User: The target is a YdbL family protein from Oceanospirillaceae, possibly just one domain of it. What is its binding site like?

Target sequence: MIKYALKTVMKPFILLTLMFSLANTAWALSLDEAKSQGLVGELSNGYLGLVKNGNAAVKNLVDDINRKRRAAYAAKAKKAGVELKIIEIRIGERLQERANKGEYVQRSNGQWQQK

Starting design, a 93-residue minibinder: SEEEAEFFFFFLEYMSDERAEFLLNDIANSLDDEEKEIAKEYFEELVEMKENGAPEEEIKELIEKIEEVFGGELENFFYGDVEKIDSGSDDNQ

The predicted pose of the binder on its target:
């Protein structure tokens, strides 16, 4: 009797947990979505910054992209024979200019400005 | 466009002619030898015009010609990796 009662109660729990897990994986946040929601914006130095307090997924997205961007910037700076900071600032200015209407860019004084 | 030309002009200010020639030979993806020579001639002319204090409008005209011929290749060099990284296409790293 107790074995059947436990199994019957546990199955709804397992289904609910599984549905919750699937829902979380179905919500993988893209950069475009994070920018359009005003969570992430372009810094003046070529990297992404958090506009608002984001959850762990937003922070991880930003950290991963910034790590990959830094590696790409370093390779370009080496090929061009210039300091890394020069590449970072110049591409950062261009990315801010190309930001879509409604997206956020950070001024050099640290203030966020909506495009 | 003017923004793209301004970006290329920025790099010419920070590079010697030898480094500019190296960059053109290394970043030009599929340019043949004739196209590489044309690119070299354009960038050399741009540097010379700037050093001689040529009028801004003449410099702008030359930059527009450079963009017409090579803008796609140069834009891909500077921004192509960022676009792949931002979209998540570059997962091989």

Model: The site is mostly helical, mixing hydrophobic residues such as Ile87, Ile91 and Leu95 with basic ones such as Lys76, Lys79, Arg90 and Arg94. All structures here, and the effect of every substitution, are computed rather than measured.

User: Each mutant is compared with the parent sequence, the best design up to that point. What do Y79M and D86N do? In binder helix 5, Tyr79 rests on target Ile91 and Arg94, while Asp86 touches target Leu31 and pairs with Arg69, close to Glu42.

Model: The modelled interaction gets much stronger, and this mutant becomes the parent sequence. Met79 keeps the old contacts and adds target Leu95 and Arg98. Asn86 stays on Leu31 and hydrogen-bonds to Arg69. Flexible methionine may fit better, and neutral asparagine probably relieves repulsion from Glu42, but their shares cannot be separated.

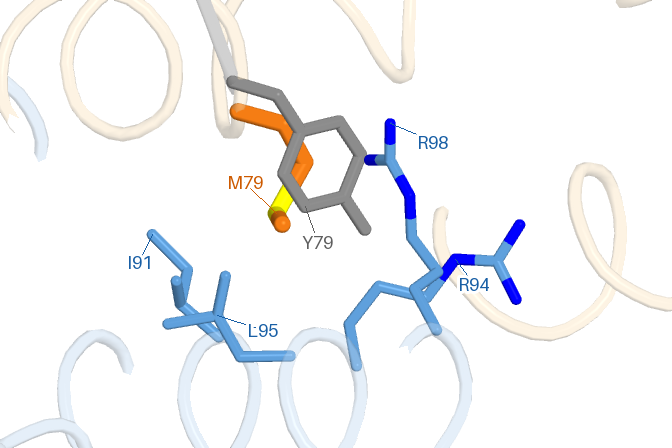
Y79M beside target Ile91, Arg94, Leu95 and Arg98, with the old side chain gray, the new one orange and target residues blue. In every panel, a dashed line is a polar contact in that particular model; only those that persist from model to model count as bonds in the text.

User: What about D81Q with N86V? Asp81 forms a salt bridge with target Lys76, and Asn86 has that bond to Arg69.

Model: This pair greatly weakens the modelled interaction, leaving no reliable binding position. Glutamine lacks the charge and valine's side chain cannot hydrogen-bond, so either loss could be responsible.

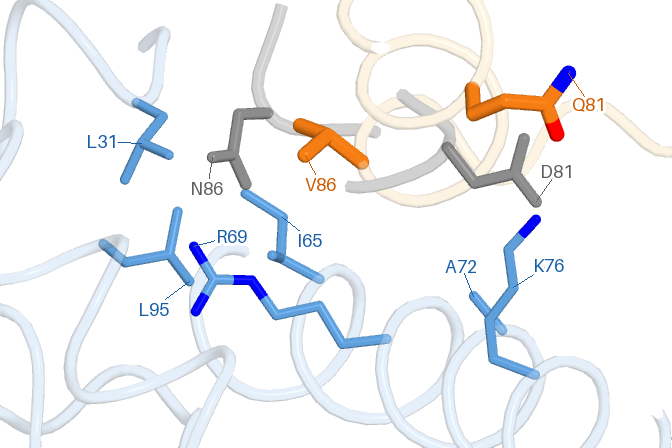
N86V and D81Q laid onto the parent's pose, near target Leu31, Arg69 and Lys76.

User: And F78Y with Q93K? Phe78 lies against target Ile87, while Gln93, at the binder's tail, grazes target Arg67 and Lys68.

Model: The modelled interaction is far weaker. The binder shifts, Tyr78 meets target Arg90, Ile91 and Arg94, and Lys93 finds no lasting partner. Binder Phe7, Phe10 and Phe11 each lose a contact. The added hydroxyl may suit the hydrophobic surroundings poorly.

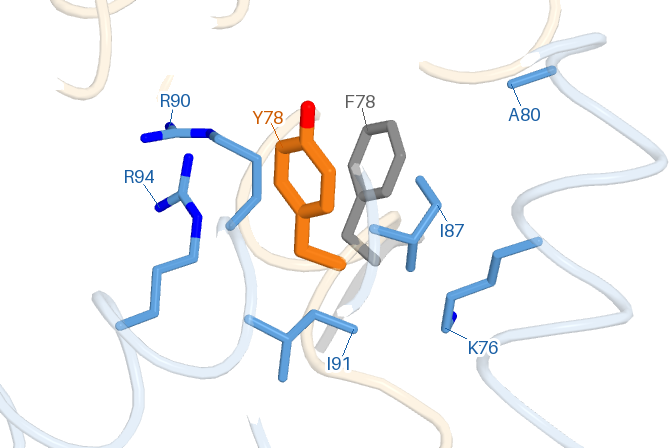
F78Y among target Ile87, Arg90, Ile91 and Arg94.

User: Tyr14 in helix 1 covers target Val82 and Ile86, and Phe78 touches Ile87. How do Y14K and F78T fare?

Model: They make the modelled interaction much weaker, with no dependable placement. Swapping two rings for a charged and a small polar side chain probably costs hydrophobic packing.

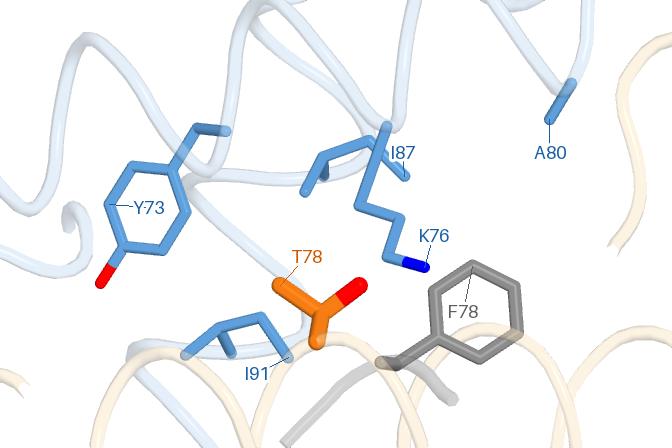
F78T with target Tyr73, Lys76, Ala80, Ile87 and Ile91.

User: Suppose F78Y comes with F11V. Phe11 sits on target Ile87 and Arg90, and Phe78 shares Ile87.

Model: A large weakening of the modelled interaction follows. Val11 has no consistent contact, and Tyr78 again meets target Arg90, Ile91 and Arg94. The binder shifts, its Asp26 pairing with both arginines while its Phe7 leaves them. Both shifted mutants contain Tyr78, making it a suspect, though valine may also be too short.

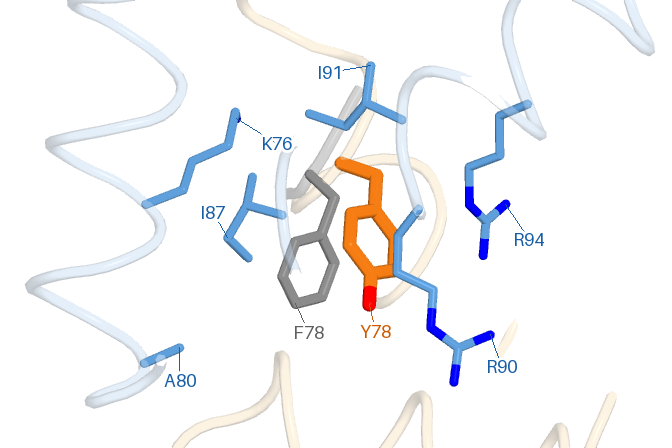
F78Y beside target Lys76, Ile87, Arg90, Ile91 and Arg94.

User: What happens with F10H and D81P? Phe10 contacts target Ile86 and Arg90, and Asp81 pairs with Lys76.

Model: The modelled interaction becomes much weaker, and the binder's position is uncertain. Histidine is more polar than phenylalanine, while proline removes the charge and may distort helix 5.

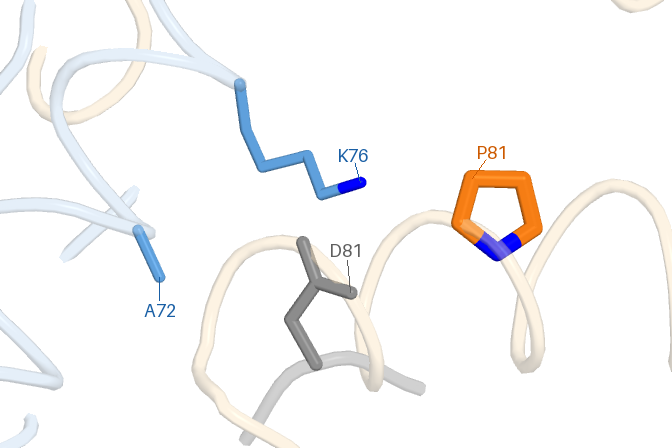
D81P overlaid on the parent's pose, by target Ala72 and Lys76.

User: How about E6L and F7R? Glu6 has no regular partner, and Phe7 leans on target Arg90 and Arg94.

Model: Together they sharply weaken the modelled interaction, and no trustworthy arrangement emerges. A ring can lie along arginine side chains, whereas another arginine would probably repel them.

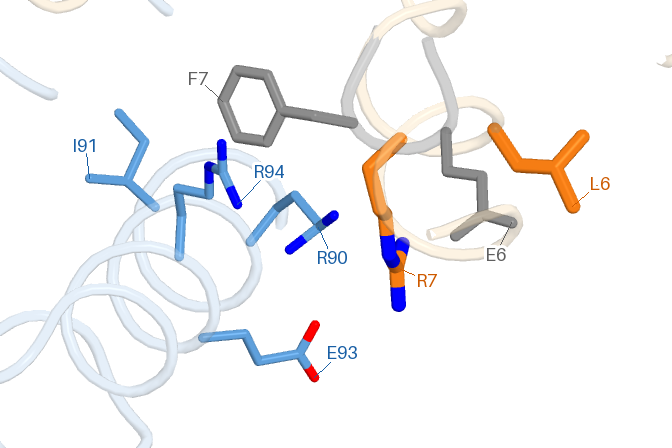
F7R and E6L laid onto the parent's pose, near target Arg90, Ile91, Glu93 and Arg94.

User: And F11I with E83F? Phe11 touches target Ile87 and Arg90, while Glu83 forms a salt bridge with Arg98.

Model: Here the modelled interaction is far weaker, without a settled pose. Phe83 cannot balance the charge on target Arg98, a plausible cause, although this pair alone cannot separate the substitutions.

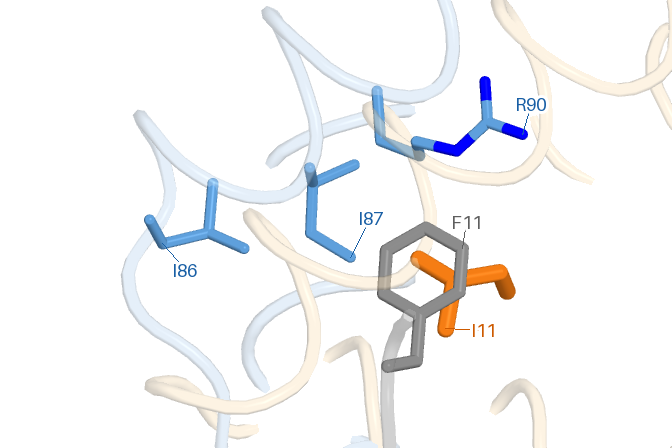
F11I overlaid on the parent's pose, by target Ile86, Ile87 and Arg90.

User: What do E6M and E75D give? Glu6 makes no stable contact, and Glu75 bridges target Arg94 and Arg98.

Model: They give a much weaker modelled interaction and no convincing placement. Aspartate keeps the charge but may be too short to reach the arginines. Loss of Glu6 could also matter, for reasons the contacts do not show.

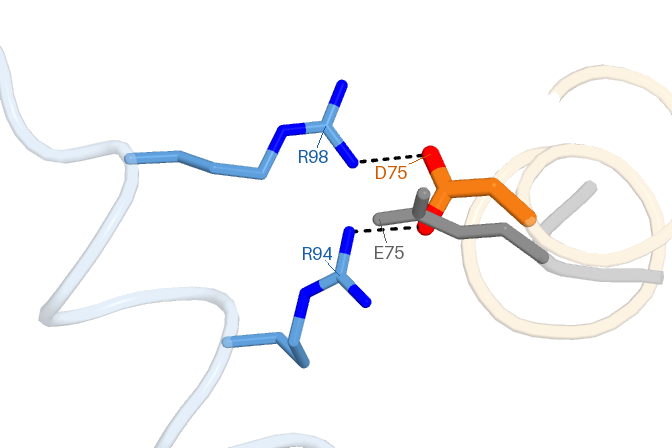
E75D near target Arg94 and Arg98.

User: Consider R19F and F77S. Arg19 in helix 2 touches target Ala80 and Gly81. Phe77 lies on target Lys76 and Lys79, with a backbone hydrogen bond to Lys76.

Model: The modelled interaction weakens greatly, and the pose is unresolved. Serine probably offers too little surface to the lysine chains, and Phe19 gives up arginine's polar tip.

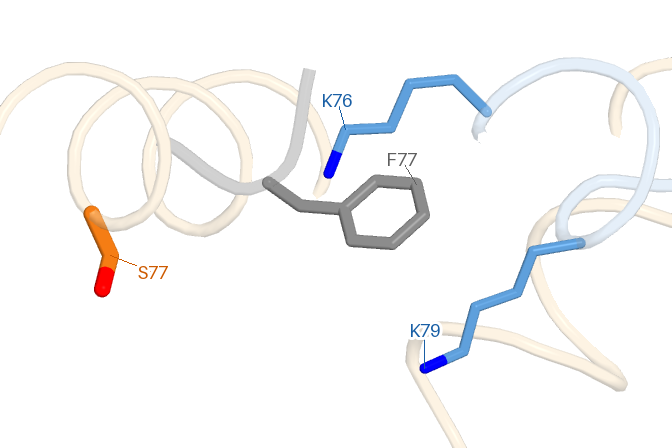
F77S laid onto the parent's pose, beside target Lys76 and Lys79.

User: Asp26 pairs with target Lys79, and Asp81 with Lys76. What comes of D26E and D81N?

Model: The result is a far weaker modelled interaction, with no clear binding position. Glu26 changes the reach and Asn81 removes the charge. All three mutants that neutralize binder Asp81 fare badly, suggesting its salt bridge matters, though each carries another substitution.

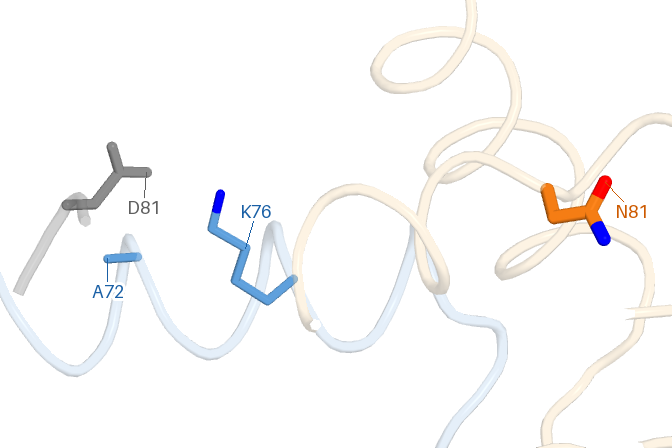
D81N overlaid on the parent's pose, near target Ala72 and Lys76.

User: What about M79W with N86I? Met79 contacts target Ile91, Arg94, Leu95 and Arg98, while Asn86 touches Leu31 and bonds to Arg69.

Model: The modelled interaction gets much weaker, and the binder cannot be placed reliably. Tryptophan may be too bulky, and isoleucine, like valine earlier, forfeits the hydrogen bond.

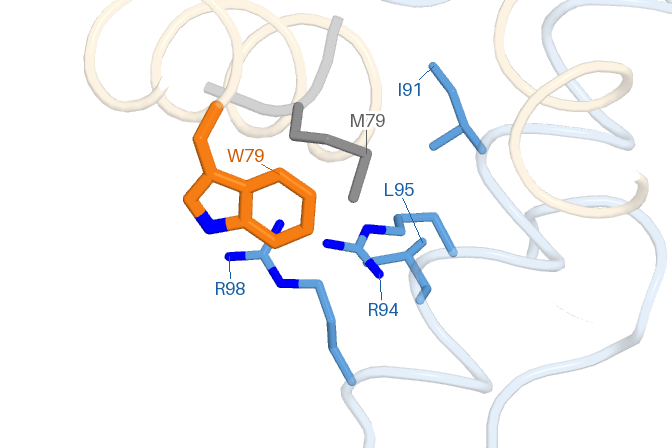
M79W laid onto the parent's pose, among target Ile91, Arg94, Leu95 and Arg98.

User: And E4F with F11I? Glu4 only brushes target Arg94, and Phe11 rests on Ile87 and Arg90.

Model: This strengthens the modelled interaction, and the mutant becomes the parent sequence. Phe4 still just brushes Arg94, and Ile11 keeps both contacts. Binder Phe7 gains target Ile91, Arg19 bonds to the backbone of target Lys78, and Leu23 meets target Lys79, while binder Phe78 leaves Ile87. A subtle repacking may help, but the contacts single out neither substitution. Since Ile11 is tolerated here, E83F looks the likelier cause of the earlier loss.

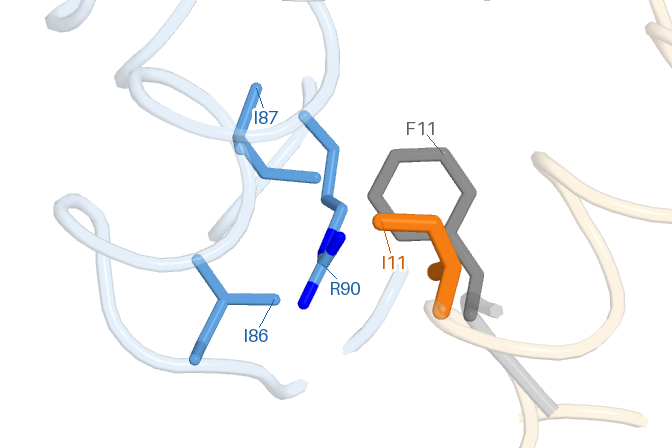
F11I beside target Ile86, Ile87 and Arg90.

User: Phe7 now spans target Arg90, Ile91 and Arg94, and Lys40 has no steady partner. How do F7V and K40R fare?

Model: The modelled interaction turns far weaker, with no credible pose. K40R is conservative and away from the interface, so the lost ring is the likelier cause.

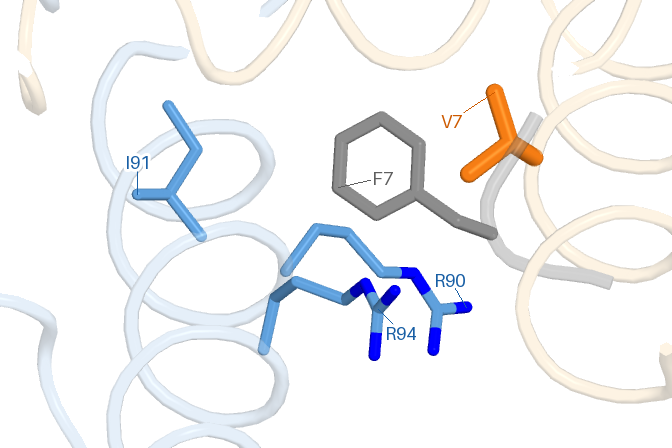
F7V with target Arg90, Ile91 and Arg94.

User: What if F7V, replacing that same three-way contact, accompanies E67I? Glu67 makes no lasting target contact.

Model: Again the modelled interaction is much weaker. Val7 reaches only target Arg90, and Ile67 has no regular partner. Binder Ile11 loses Arg90, Leu23 loses target Lys79, and binder Glu3 approaches the like-charged target Glu97. Valine seems too small to cover this patch.

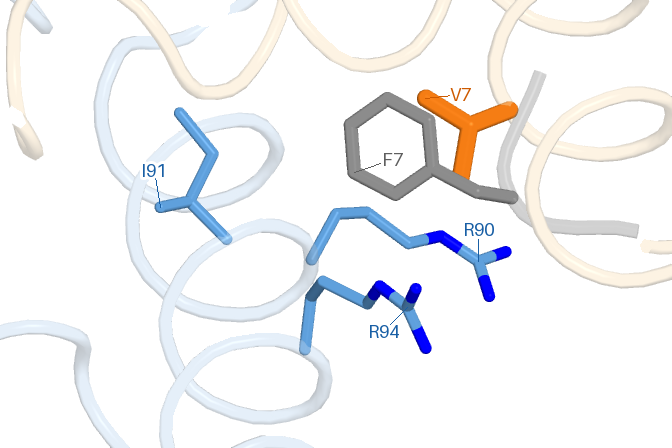
F7V facing target Arg90, Ile91 and Arg94.

User: And F7V with R19T? Phe7 has its three partners, and Arg19 hydrogen-bonds to the backbone of target Lys78 and Lys79.

Model: These weaken the modelled interaction greatly, leaving the placement in doubt. Threonine is probably too short for those bonds, but F7V could explain the result by itself.

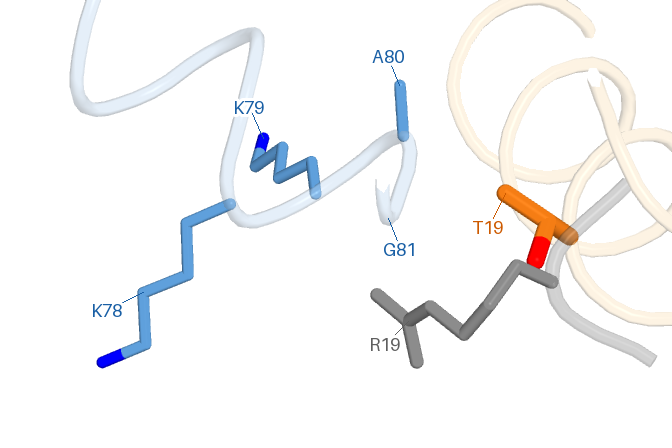
R19T near target Lys78, Lys79, Ala80 and Gly81.

User: How does F7V do alongside F10P? Phe10 shares target Arg90 with Phe7, which also touches Ile91 and Arg94.

Model: The mutant has a far weaker modelled interaction. Val7 keeps only Arg94, and Pro10 still touches Arg90. Binder Arg19 loses both backbone bonds, and binder Asp90 loses its salt bridge to target Lys68. Proline may disturb helix 1, adding to the apparent cost of the smaller Val7.

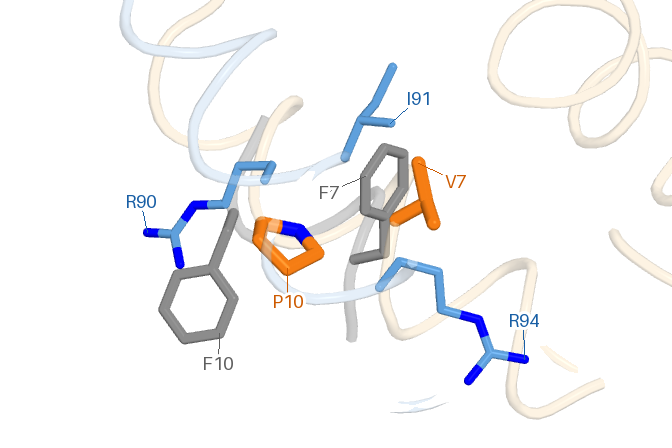
F7V and F10P by target Arg90, Ile91 and Arg94.

User: What about S16P and M49L? Neither Ser16, in a loop, nor Met49, in helix 3, touches the target consistently.

Model: The modelled interaction gets weaker, though less dramatically. Pro16 meets target Gly81, and Leu49 has no steady contact. Binder Glu3 gains target Arg94 and Arg19 gains target Ala80, but the Arg19 bond to Lys79 and the Asp90 bridge to Lys68 disappear. Proline may reshape the loop, though these mixed changes do not clearly explain the result.

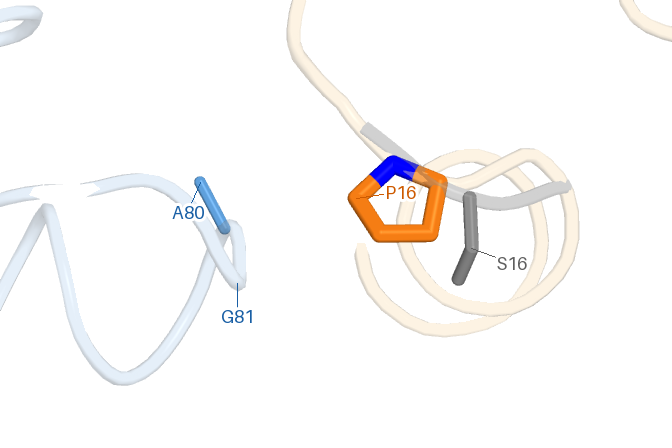
S16P beside target Ala80 and Gly81.

User: Which design is best overall?

Model: The one carrying E4F, F11I, Y79M and D86N. Its modelled interaction is much stronger than the starting design's, and its interface is predicted with confidence.

Final sequence: SEEFAEFFFFILEYMSDERAEFLLNDIANSLDDEEKEIAKEYFEELVEMKENGAPEEEIKELIEKIEEVFGGELENFFMGDVEKINSGSDDNQ

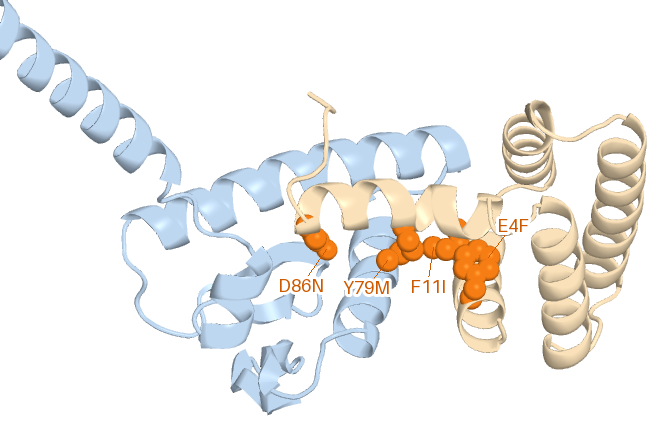
The final complex, with the target pale blue, the binder pale orange and side chains that differ from the start as orange spheres.

User: What does this target want from a binder?

Model: The predictions favor hydrophobic packing bordered by acidic and polar groups, although paired substitutions leave individual roles inferred. Against target Ile87, Arg90, Ile91, Arg94 and Leu95, they favor an aromatic ring at binder position 7, isoleucine or phenylalanine at 11, and flexible methionine at 79. Binder Phe10, Tyr14, Phe77 and Phe78 are best kept.

Around that core, binder Asp26, Glu75, Asp81 and Glu83 pair with target Lys79, Arg94, Lys76 and Arg98, respectively. Binder Arg19 reaches the target's backbone, and neutral, polar Asn86 suits target Arg69 with Glu42 nearby.

The predictions disfavor a small or positive residue at binder position 7, tyrosine at 78, tryptophan at 79, branched hydrophobic residues at 86, prolines in the contacting helices, and removing or resizing those acidic side chains.